# Nanobody mutations against a BolA family regulator

The target is a bacterial BolA family transcriptional regulator.

Target sequence: MTEHKTQLSRASRIETQLRELFSPVHFVLTDQSSQHAGHAGARPGGETHYHLSMHAAAFQGLSRVARQRLVYDALREEFDTGLHALTLDLKEAAGA

Starting nanobody, numbered sequentially along the chain: EVQLVESGGGLVQAGGSLRLSCVASGIRLSSRLTAWYRQPPGNERDWVATIFRRLTVYADSVKGRFTVSRDNAKNTLYLQMNSLEPEDTATYYCWDPSKKIWGQGTLVTVSS

Predicted structure:
Amino acid sequence: MTEHKTQLSRASRIETQLRELFSPVHFVLTDQSSQHAGHAGARPGGETHYHLSMHAAAFQGLSRVARQRLVYDALREEFDTGLHALTLDLKEAAGA
Amino acid sequence: EVQLVESGGGLVQAGGSLRLSCVASGIRLSSRLTAWYRQPPGNERDWVATIFRRLTVYADSVKGRFTVSRDNAKNTLYLQMNSLEPEDTATYYCWDPSKKIWGQGTLVTVSS
């Protein structure tokens, strides 16, 4: 019997990594690759364009730029391997 | 169990310097996003600085005066505080997103 190794999608890798690092109270990652087919950075098979909405206590007090730098640095390897665009909505945890 | 223990606080005159330490157990700081927070007397807890890998970011109120660093061999986070002002008076806490309980912290009092 041949065991099929399930390759993690880019979305799954991003979710696993960001949950480990930030312990978010809200996490929604939307693949927008089909909306950008034929545009710069698009690739066959997609997985190139995403929107992330994430709320985490780690963002409390940080400027928008600081929050973005943390997330982009955490996902550097994904950008190196085909992630073309990531738009971000990064907020503090409510009431925390 | 993850523990972060702060030390190095004390009384210092305005313009002075102080280095705080945070010793970690149960996690390796080299792979973590960690931060310093402070709580001035009678006020809410404020963010001071965050370190992740080699990226450091600071609150505007401390930029240029405070430096966060990490010694991976000692699994210890540091906060070097220079040019201290009375407004820096607070209990200082180190923090990791997986930590759900704040410890005792270390009190820094800056006298004018």

All the structures and effects on binding described here are computer predictions, not laboratory measurements.

## 1. Thr50Met

What happens when Thr50Met puts a longer side chain in the nanobody's CDR2 loop?

Result: The modelled interaction gets much weaker, so the starting design remains the incumbent, the best so far. Thr50 rests against target Leu70, whereas the methionine variant has no reliable placement. The site may have little spare room.

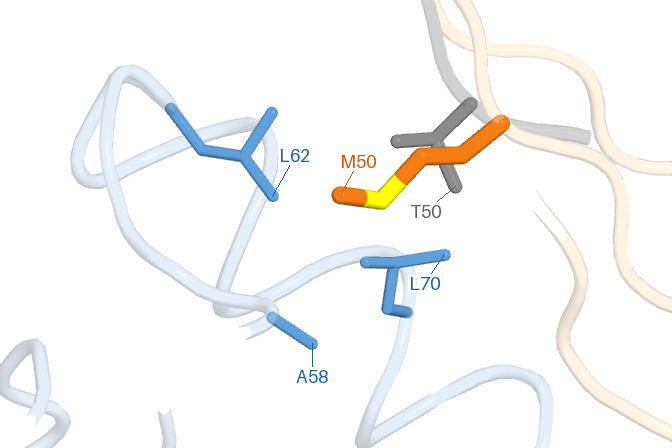
Thr50Met, with the old side chain in gray, the new one in orange, and target Ala58, Leu62 and Leu70 in blue. These views use one predicted model apiece and draw its polar contacts as dashes; some don't hold up in repeat predictions, and the text doesn't count them.

## 2. Arg53Phe

How does Arg53Phe, which trades a CDR2 charge for an aromatic ring, fare?

Result: The calculation strongly disfavors it. Arg53 forms salt bridges with target Asp73 and Glu77 and hydrogen-bonds to the Asp73 backbone. A phenylalanine side chain can do neither, which plausibly explains why no convincing complex emerges.

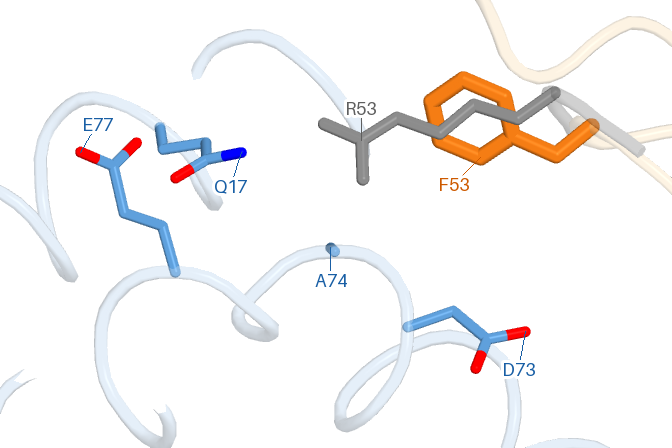
Arg53Phe beside target Gln17, Asp73, Ala74 and Glu77.

## 3. Leu55Arg, Trp95Tyr and Ser98Thr

What follows from Leu55Arg in CDR2 together with Trp95Tyr and Ser98Thr in CDR3?

Result: Predicted binding is far weaker. In the incumbent, Leu55 lies against target Arg69, Leu70 and Asp73, Trp95 covers target Ala57 and Ala58, and Ser98 grazes target Ser23. The variant's placement is too uncertain to reveal new contacts, and no single mutation can be blamed.

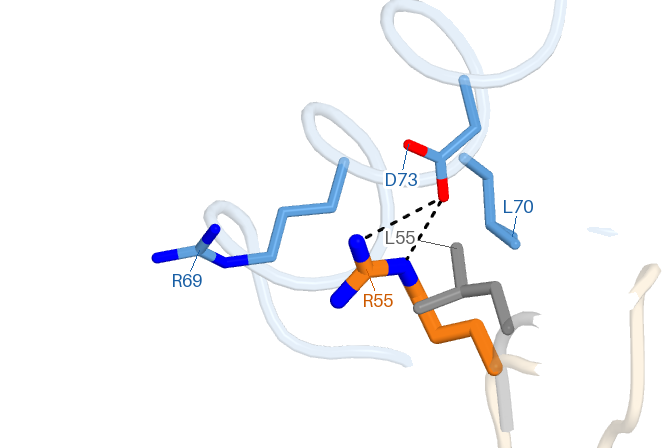
Leu55Arg with target Arg69, Leu70 and Asp73.

## 4. Thr50Asn, Leu55Gln and Ser98Thr

How do two CDR2 amides, Thr50Asn and Leu55Gln, perform alongside Ser98Thr?

Result: This set is heavily disfavored by the calculation. Thr50 and Leu55 both touch target Leu70, and polar amides may be poor partners for that hydrophobic side chain. Without a trustworthy structure for the variant, this remains an inference.

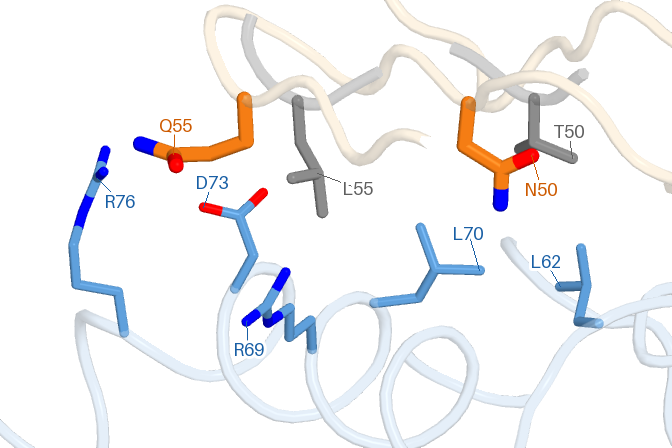
Leu55Gln and Thr50Asn near target Leu62, Arg69, Leu70 and Asp73.

## 5. Ser31Arg, Thr50Ser and Arg53Tyr

What is the effect of Ser31Arg in CDR1 plus Thr50Ser and Arg53Tyr in CDR2?

Result: The modelled interaction weakens sharply, and the starting design is still the incumbent. Ser31 only brushes target Leu21, but Thr50 contacts target Leu70 and Arg53 pairs with target Asp73 and Glu77. Losing those salt bridges may contribute, though the variant settles into no dependable arrangement.

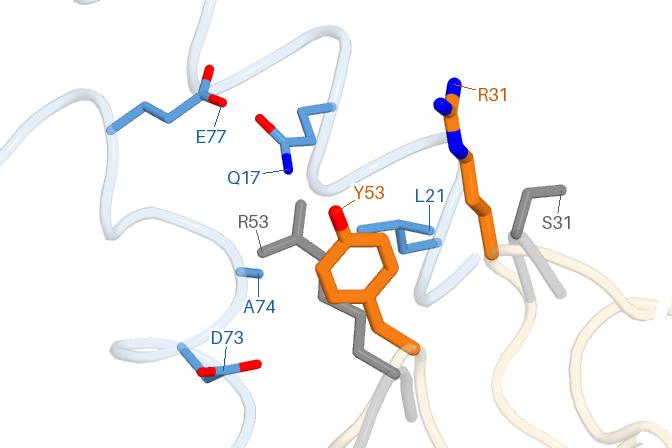
Arg53Tyr and Ser31Arg with target Leu21, Asp73, Ala74 and Glu77.

## 6. Leu55Ile

What does shifting a side-chain branch in CDR2 with Leu55Ile do?

Result: Predicted binding is essentially unchanged, and the mutation is not kept. Isoleucine retains leucine's contacts with target Leu70 and Asp73 but loses Arg69, while binder Arg53 comes near the like-charged target Arg76. Similar size and hydrophobicity probably make the swap tolerable.

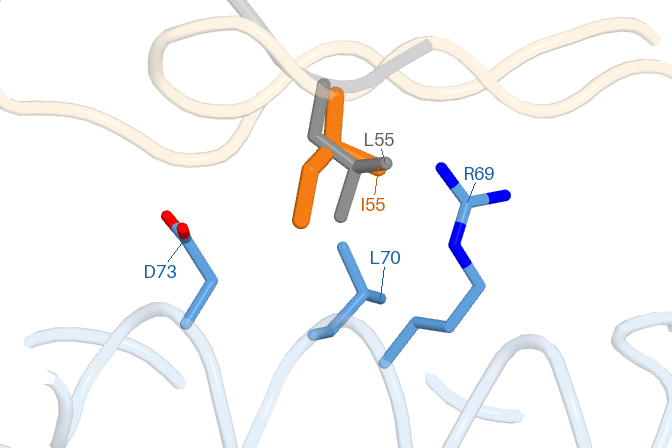
Leu55Ile beside target Arg69, Leu70 and Asp73.

## 7. Leu33Phe

How does the interface respond to a larger hydrophobic residue in CDR1, Leu33Phe?

Result: The calculation disfavors it by a wide margin. Leu33 sits against target Phe22 and Leu70, and phenylalanine keeps both while reaching target Ala58. The contacts alone do not explain the drop, although the rigid ring may fit awkwardly.

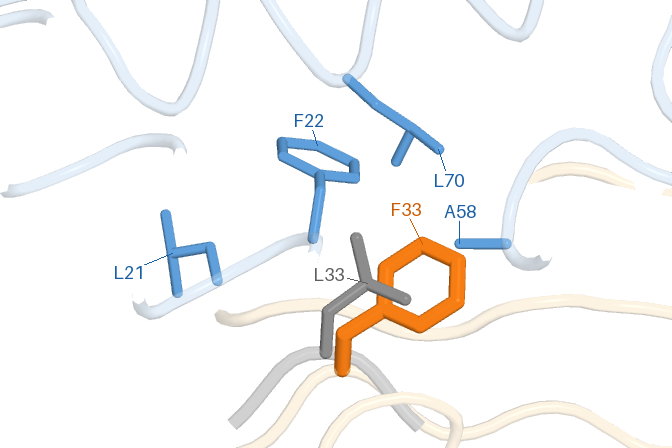
Leu33Phe among target Leu21, Phe22, Ala58 and Leu70.

## 8. Leu33Ile

What about Leu33Ile, which changes shape at the same position without changing size?

Result: The modelled interaction gets stronger, and this variant becomes the incumbent. Residue 33 keeps target Phe22 and exchanges Leu70 for Leu21, while binder Trp95 loses touch with target Ala58. Isoleucine branches closer to the backbone, which may suit this hydrophobic patch better.

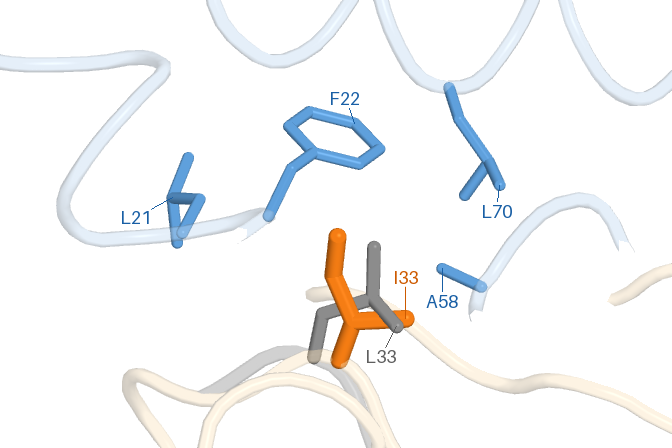
Leu33Ile among target Leu21, Phe22, Ala58 and Leu70.

## 9. Ile33Leu, Phe52Trp and Leu55Met

What happens when Ile33Leu in CDR1 accompanies Phe52Trp and Leu55Met in CDR2?

Result: Modelled binding falls steeply. The incumbent sets Ile33 against target Leu21 and Phe22, Phe52 against target Leu21, Asp73 and Ala74, and Leu55 against target Arg69 and Leu70. The variant cannot be positioned with confidence. It undoes the previous gain, and tryptophan's bulk may add to the cost.

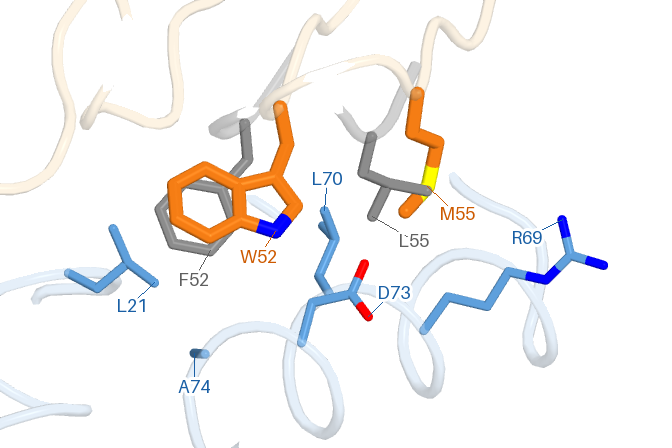
Phe52Trp and Leu55Met with target Leu21, Arg69, Leu70, Asp73 and Ala74.

## 10. Leu55Lys, Val57Ile and Ser98Thr

How do Leu55Lys and Val57Ile in CDR2 fare with Ser98Thr in CDR3?

Result: Together they are strongly disfavored by the calculation. Binder residue 55 moves from target Arg69 and Leu70 to Asp73, and residue 57 from target Ala66 to Leu70. Thr98 preserves serine's backbone hydrogen bond to target Ser23 but leans on Leu21 and Ser23 instead of Phe22. Placing a positive lysine near target Arg69 is one possible cause.

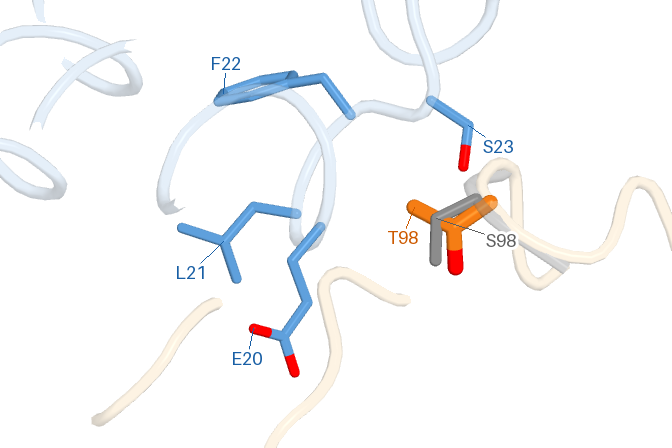
Ser98Thr beside target Glu20, Leu21, Phe22 and Ser23.

## 11. Phe52Thr, Val57Glu and Ser98Arg

What comes of combining Phe52Thr and Val57Glu in CDR2 with Ser98Arg in CDR3?

Result: The calculation favors this variant, making it the new incumbent. Glu57 keeps valine's contact with target Ala66 and adds a salt bridge to Arg69. Thr52 gives up the ring's packing and only skims target Leu70 and Asp73. Arg98 hydrogen-bonds to the backbone of target Glu20, where serine bonded to Ser23.

Nearby, binder Arg54 gains a salt bridge to target Asp73 and takes over Arg53's hydrogen bond to that residue's backbone. Better charge pairing along the target helix is a likely benefit, but the mutations' individual shares are unknown.

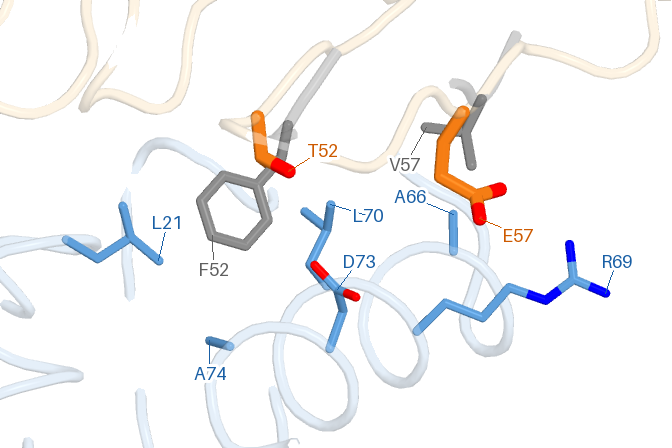
Phe52Thr and Val57Glu near target Leu21, Ala66, Arg69, Leu70 and Asp73.

## 12. Ser30Lys, Pro97Ala and Lys100Gln

What do Ser30Lys in CDR1 and Pro97Ala and Lys100Gln in CDR3 do together?

Result: The modelled interaction strengthens, and all three join the incumbent. Binder residue 30 makes no lasting contact in either form. Ala97 touches the target only lightly, but binder Trp95 regains target Ala57 and Ala58, where the proline sat. Gln100 hydrogen-bonds to the backbone of target Ser23, whereas lysine merely grazed Val25. Binder Arg98 now rests on target Glu20 without its hydrogen bond. CDR3 may be better seated, though no mutation is tested alone.

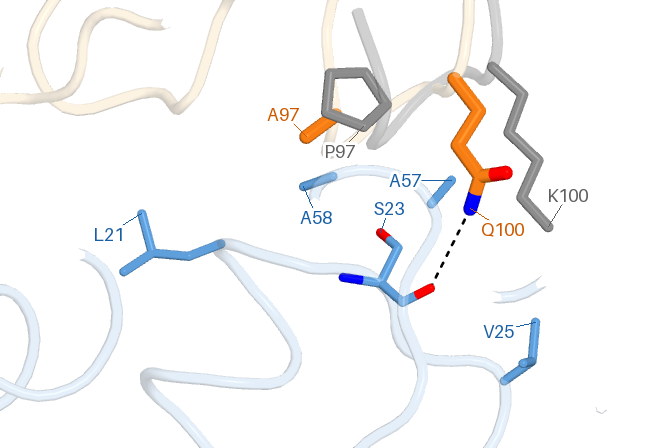
Pro97Ala and Lys100Gln with target Leu21, Ser23, Val25, Ala57 and Ala58.

## 13. Ile33Leu, Thr50Ala and Leu55Asn

How does the design respond to Ile33Leu in CDR1 with Thr50Ala and Leu55Asn in CDR2?

Result: Predicted binding gets weaker, so the incumbent stays. Leu33 adds target Ala58 to isoleucine's contacts, but Ala50 no longer reaches target Leu70, and Asn55 retains only target Asp73. Binder Glu57 picks up contact with Leu70, perhaps too little to replace the lost packing.

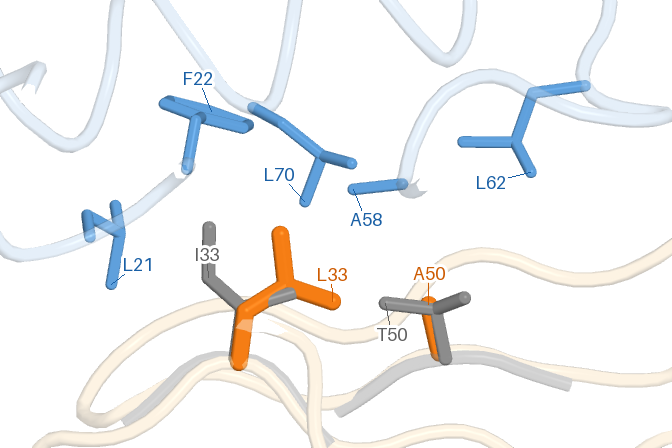
Ile33Leu and Thr50Ala near target Leu21, Phe22, Ala58, Leu62 and Leu70.

## 14. Leu55His

What is the effect of placing a polar ring in CDR2 with Leu55His?

Result: The calculation rates it about level with the incumbent, and leucine stays. Histidine holds on to target Arg69 and Asp73 but not Leu70, while binder Glu57 gains packing against Arg69. Contact between position 55 and target Leu70 therefore seems dispensable in this design.

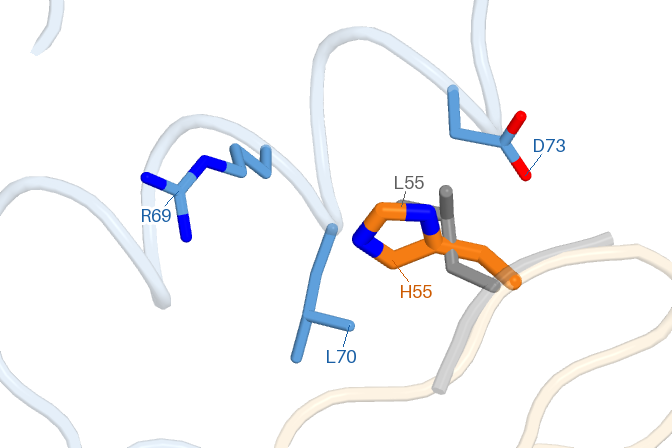
Leu55His beside target Arg69, Leu70 and Asp73.

## 15. Ile33Lys

What happens when Ile33Lys brings a positive charge to this CDR1 site?

Result: The modelled interaction becomes far weaker, and the mutation is dropped. The nanobody docks differently, with residue 33 leaving target Leu21 and Phe22 to form a salt bridge with Asp73, close to the positive Arg76. The hydrophobic patch probably cannot accommodate the charge.

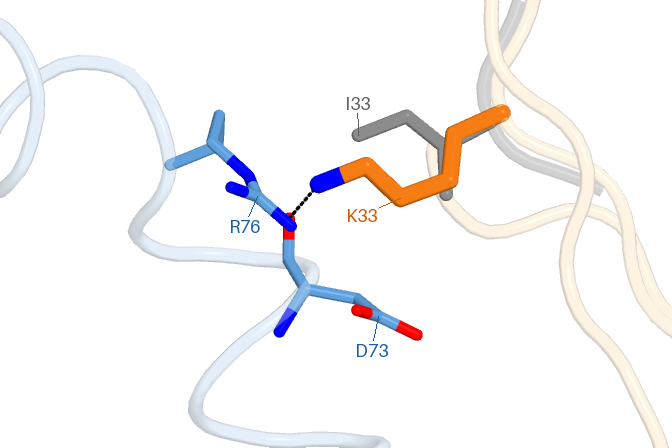
Ile33Lys with target Asp73 and Arg76, the old binder superimposed on the new pose.

## 16. Arg98His

How does Arg98His in CDR3 compare with the incumbent?

Result: There is no appreciable change in predicted binding, and arginine is retained. Both residues lie against target Glu20 and make a backbone hydrogen bond to Ser23. Histidine adds hydrogen bonds to Ser23 and the Glu20 backbone, and the contacts do not explain why these bring no gain.

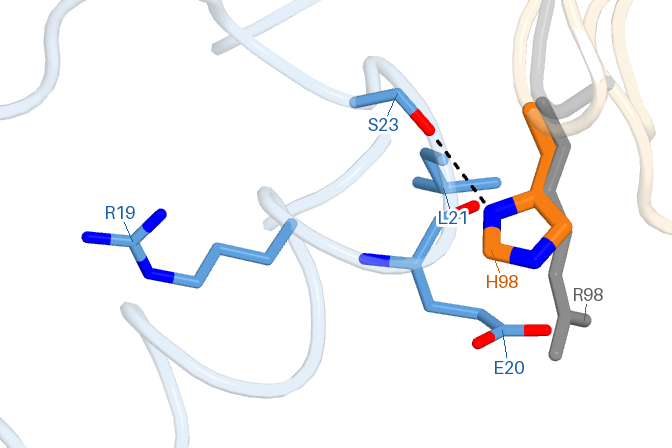
Arg98His beside target Arg19, Glu20, Leu21 and Ser23.

## 17. Glu57Met, Ala97Ile and Arg98Lys

What follows from Glu57Met in CDR2 with Ala97Ile and Arg98Lys in CDR3?

Result: The calculation heavily disfavors the combination. Met57 spreads over target Ala66, Arg69 and Leu70 but forfeits the Arg69 salt bridge. Ile97 presses on target Phe22 and Ala58, and Lys98 gains a salt bridge to target Glu20. Meanwhile, binder Thr50 loses target Leu70, and Gln100 loses its bond to target Ser23. These losses apparently outweigh the additions.

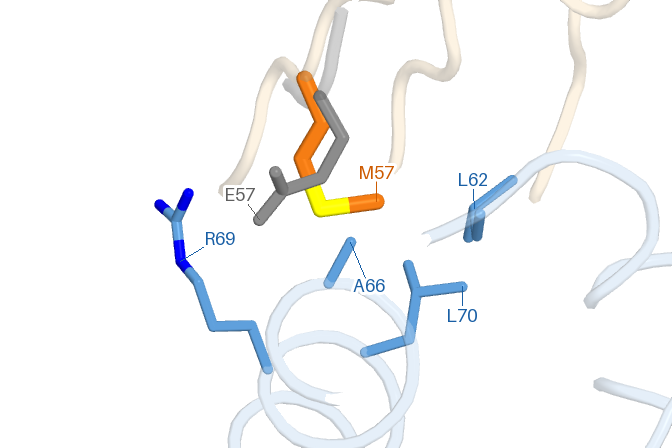
Glu57Met with target Leu62, Ala66, Arg69 and Leu70.

## What this target wants from a binder

The best design is variant 12, whose predicted binding is far stronger than the starting nanobody's. It carries Ser30Lys, Leu33Ile, Phe52Thr, Val57Glu, Pro97Ala, Ser98Arg and Lys100Gln, and its interface is modelled with confidence.

Final sequence: EVQLVESGGGLVQAGGSLRLSCVASGIRLKSRITAWYRQPPGNERDWVATITRRLTEYADSVKGRFTVSRDNAKNTLYLQMNSLEPEDTATYYCWDARKQIWGQGTLVTVSS

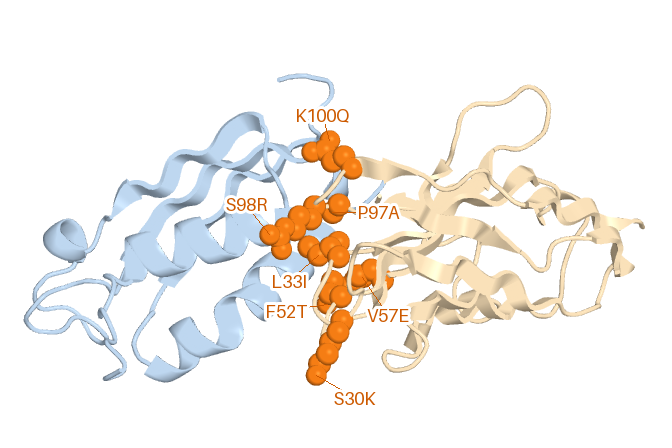
The final complex, with the target in pale blue, the binder in pale orange and the side chains changed from the start as orange spheres.

The predictions favor closely fitted hydrophobic contacts. Binder position 33 does best with isoleucine against target Leu21 and Phe22. Binder Thr50 and Leu55 cover target Leu70, with isoleucine or histidine tolerated at 55. Framework Trp47 rests on target Gly61 and Leu62, and CDR3 Trp95 on target Ala57 and Ala58, though neither tryptophan is tested alone.

Around this core, the calculation favors complementary polar groups: binder Arg54 facing target Asp73 and Glu77, binder Glu57 facing target Arg69, and binder Gln100 and arginine or histidine at 98 bonding to target Ser23. Small residues at binder positions 52 and 97 accompany this arrangement, most of which is supported only by combined mutations.

The predictions argue against phenylalanine or lysine at binder position 33, methionine at 50 and an aromatic replacement for Arg53. Combinations that put arginine, lysine or an amide at 55, or remove Glu57, also fare poorly. Extra contacts alone do not ensure a stronger modelled interaction.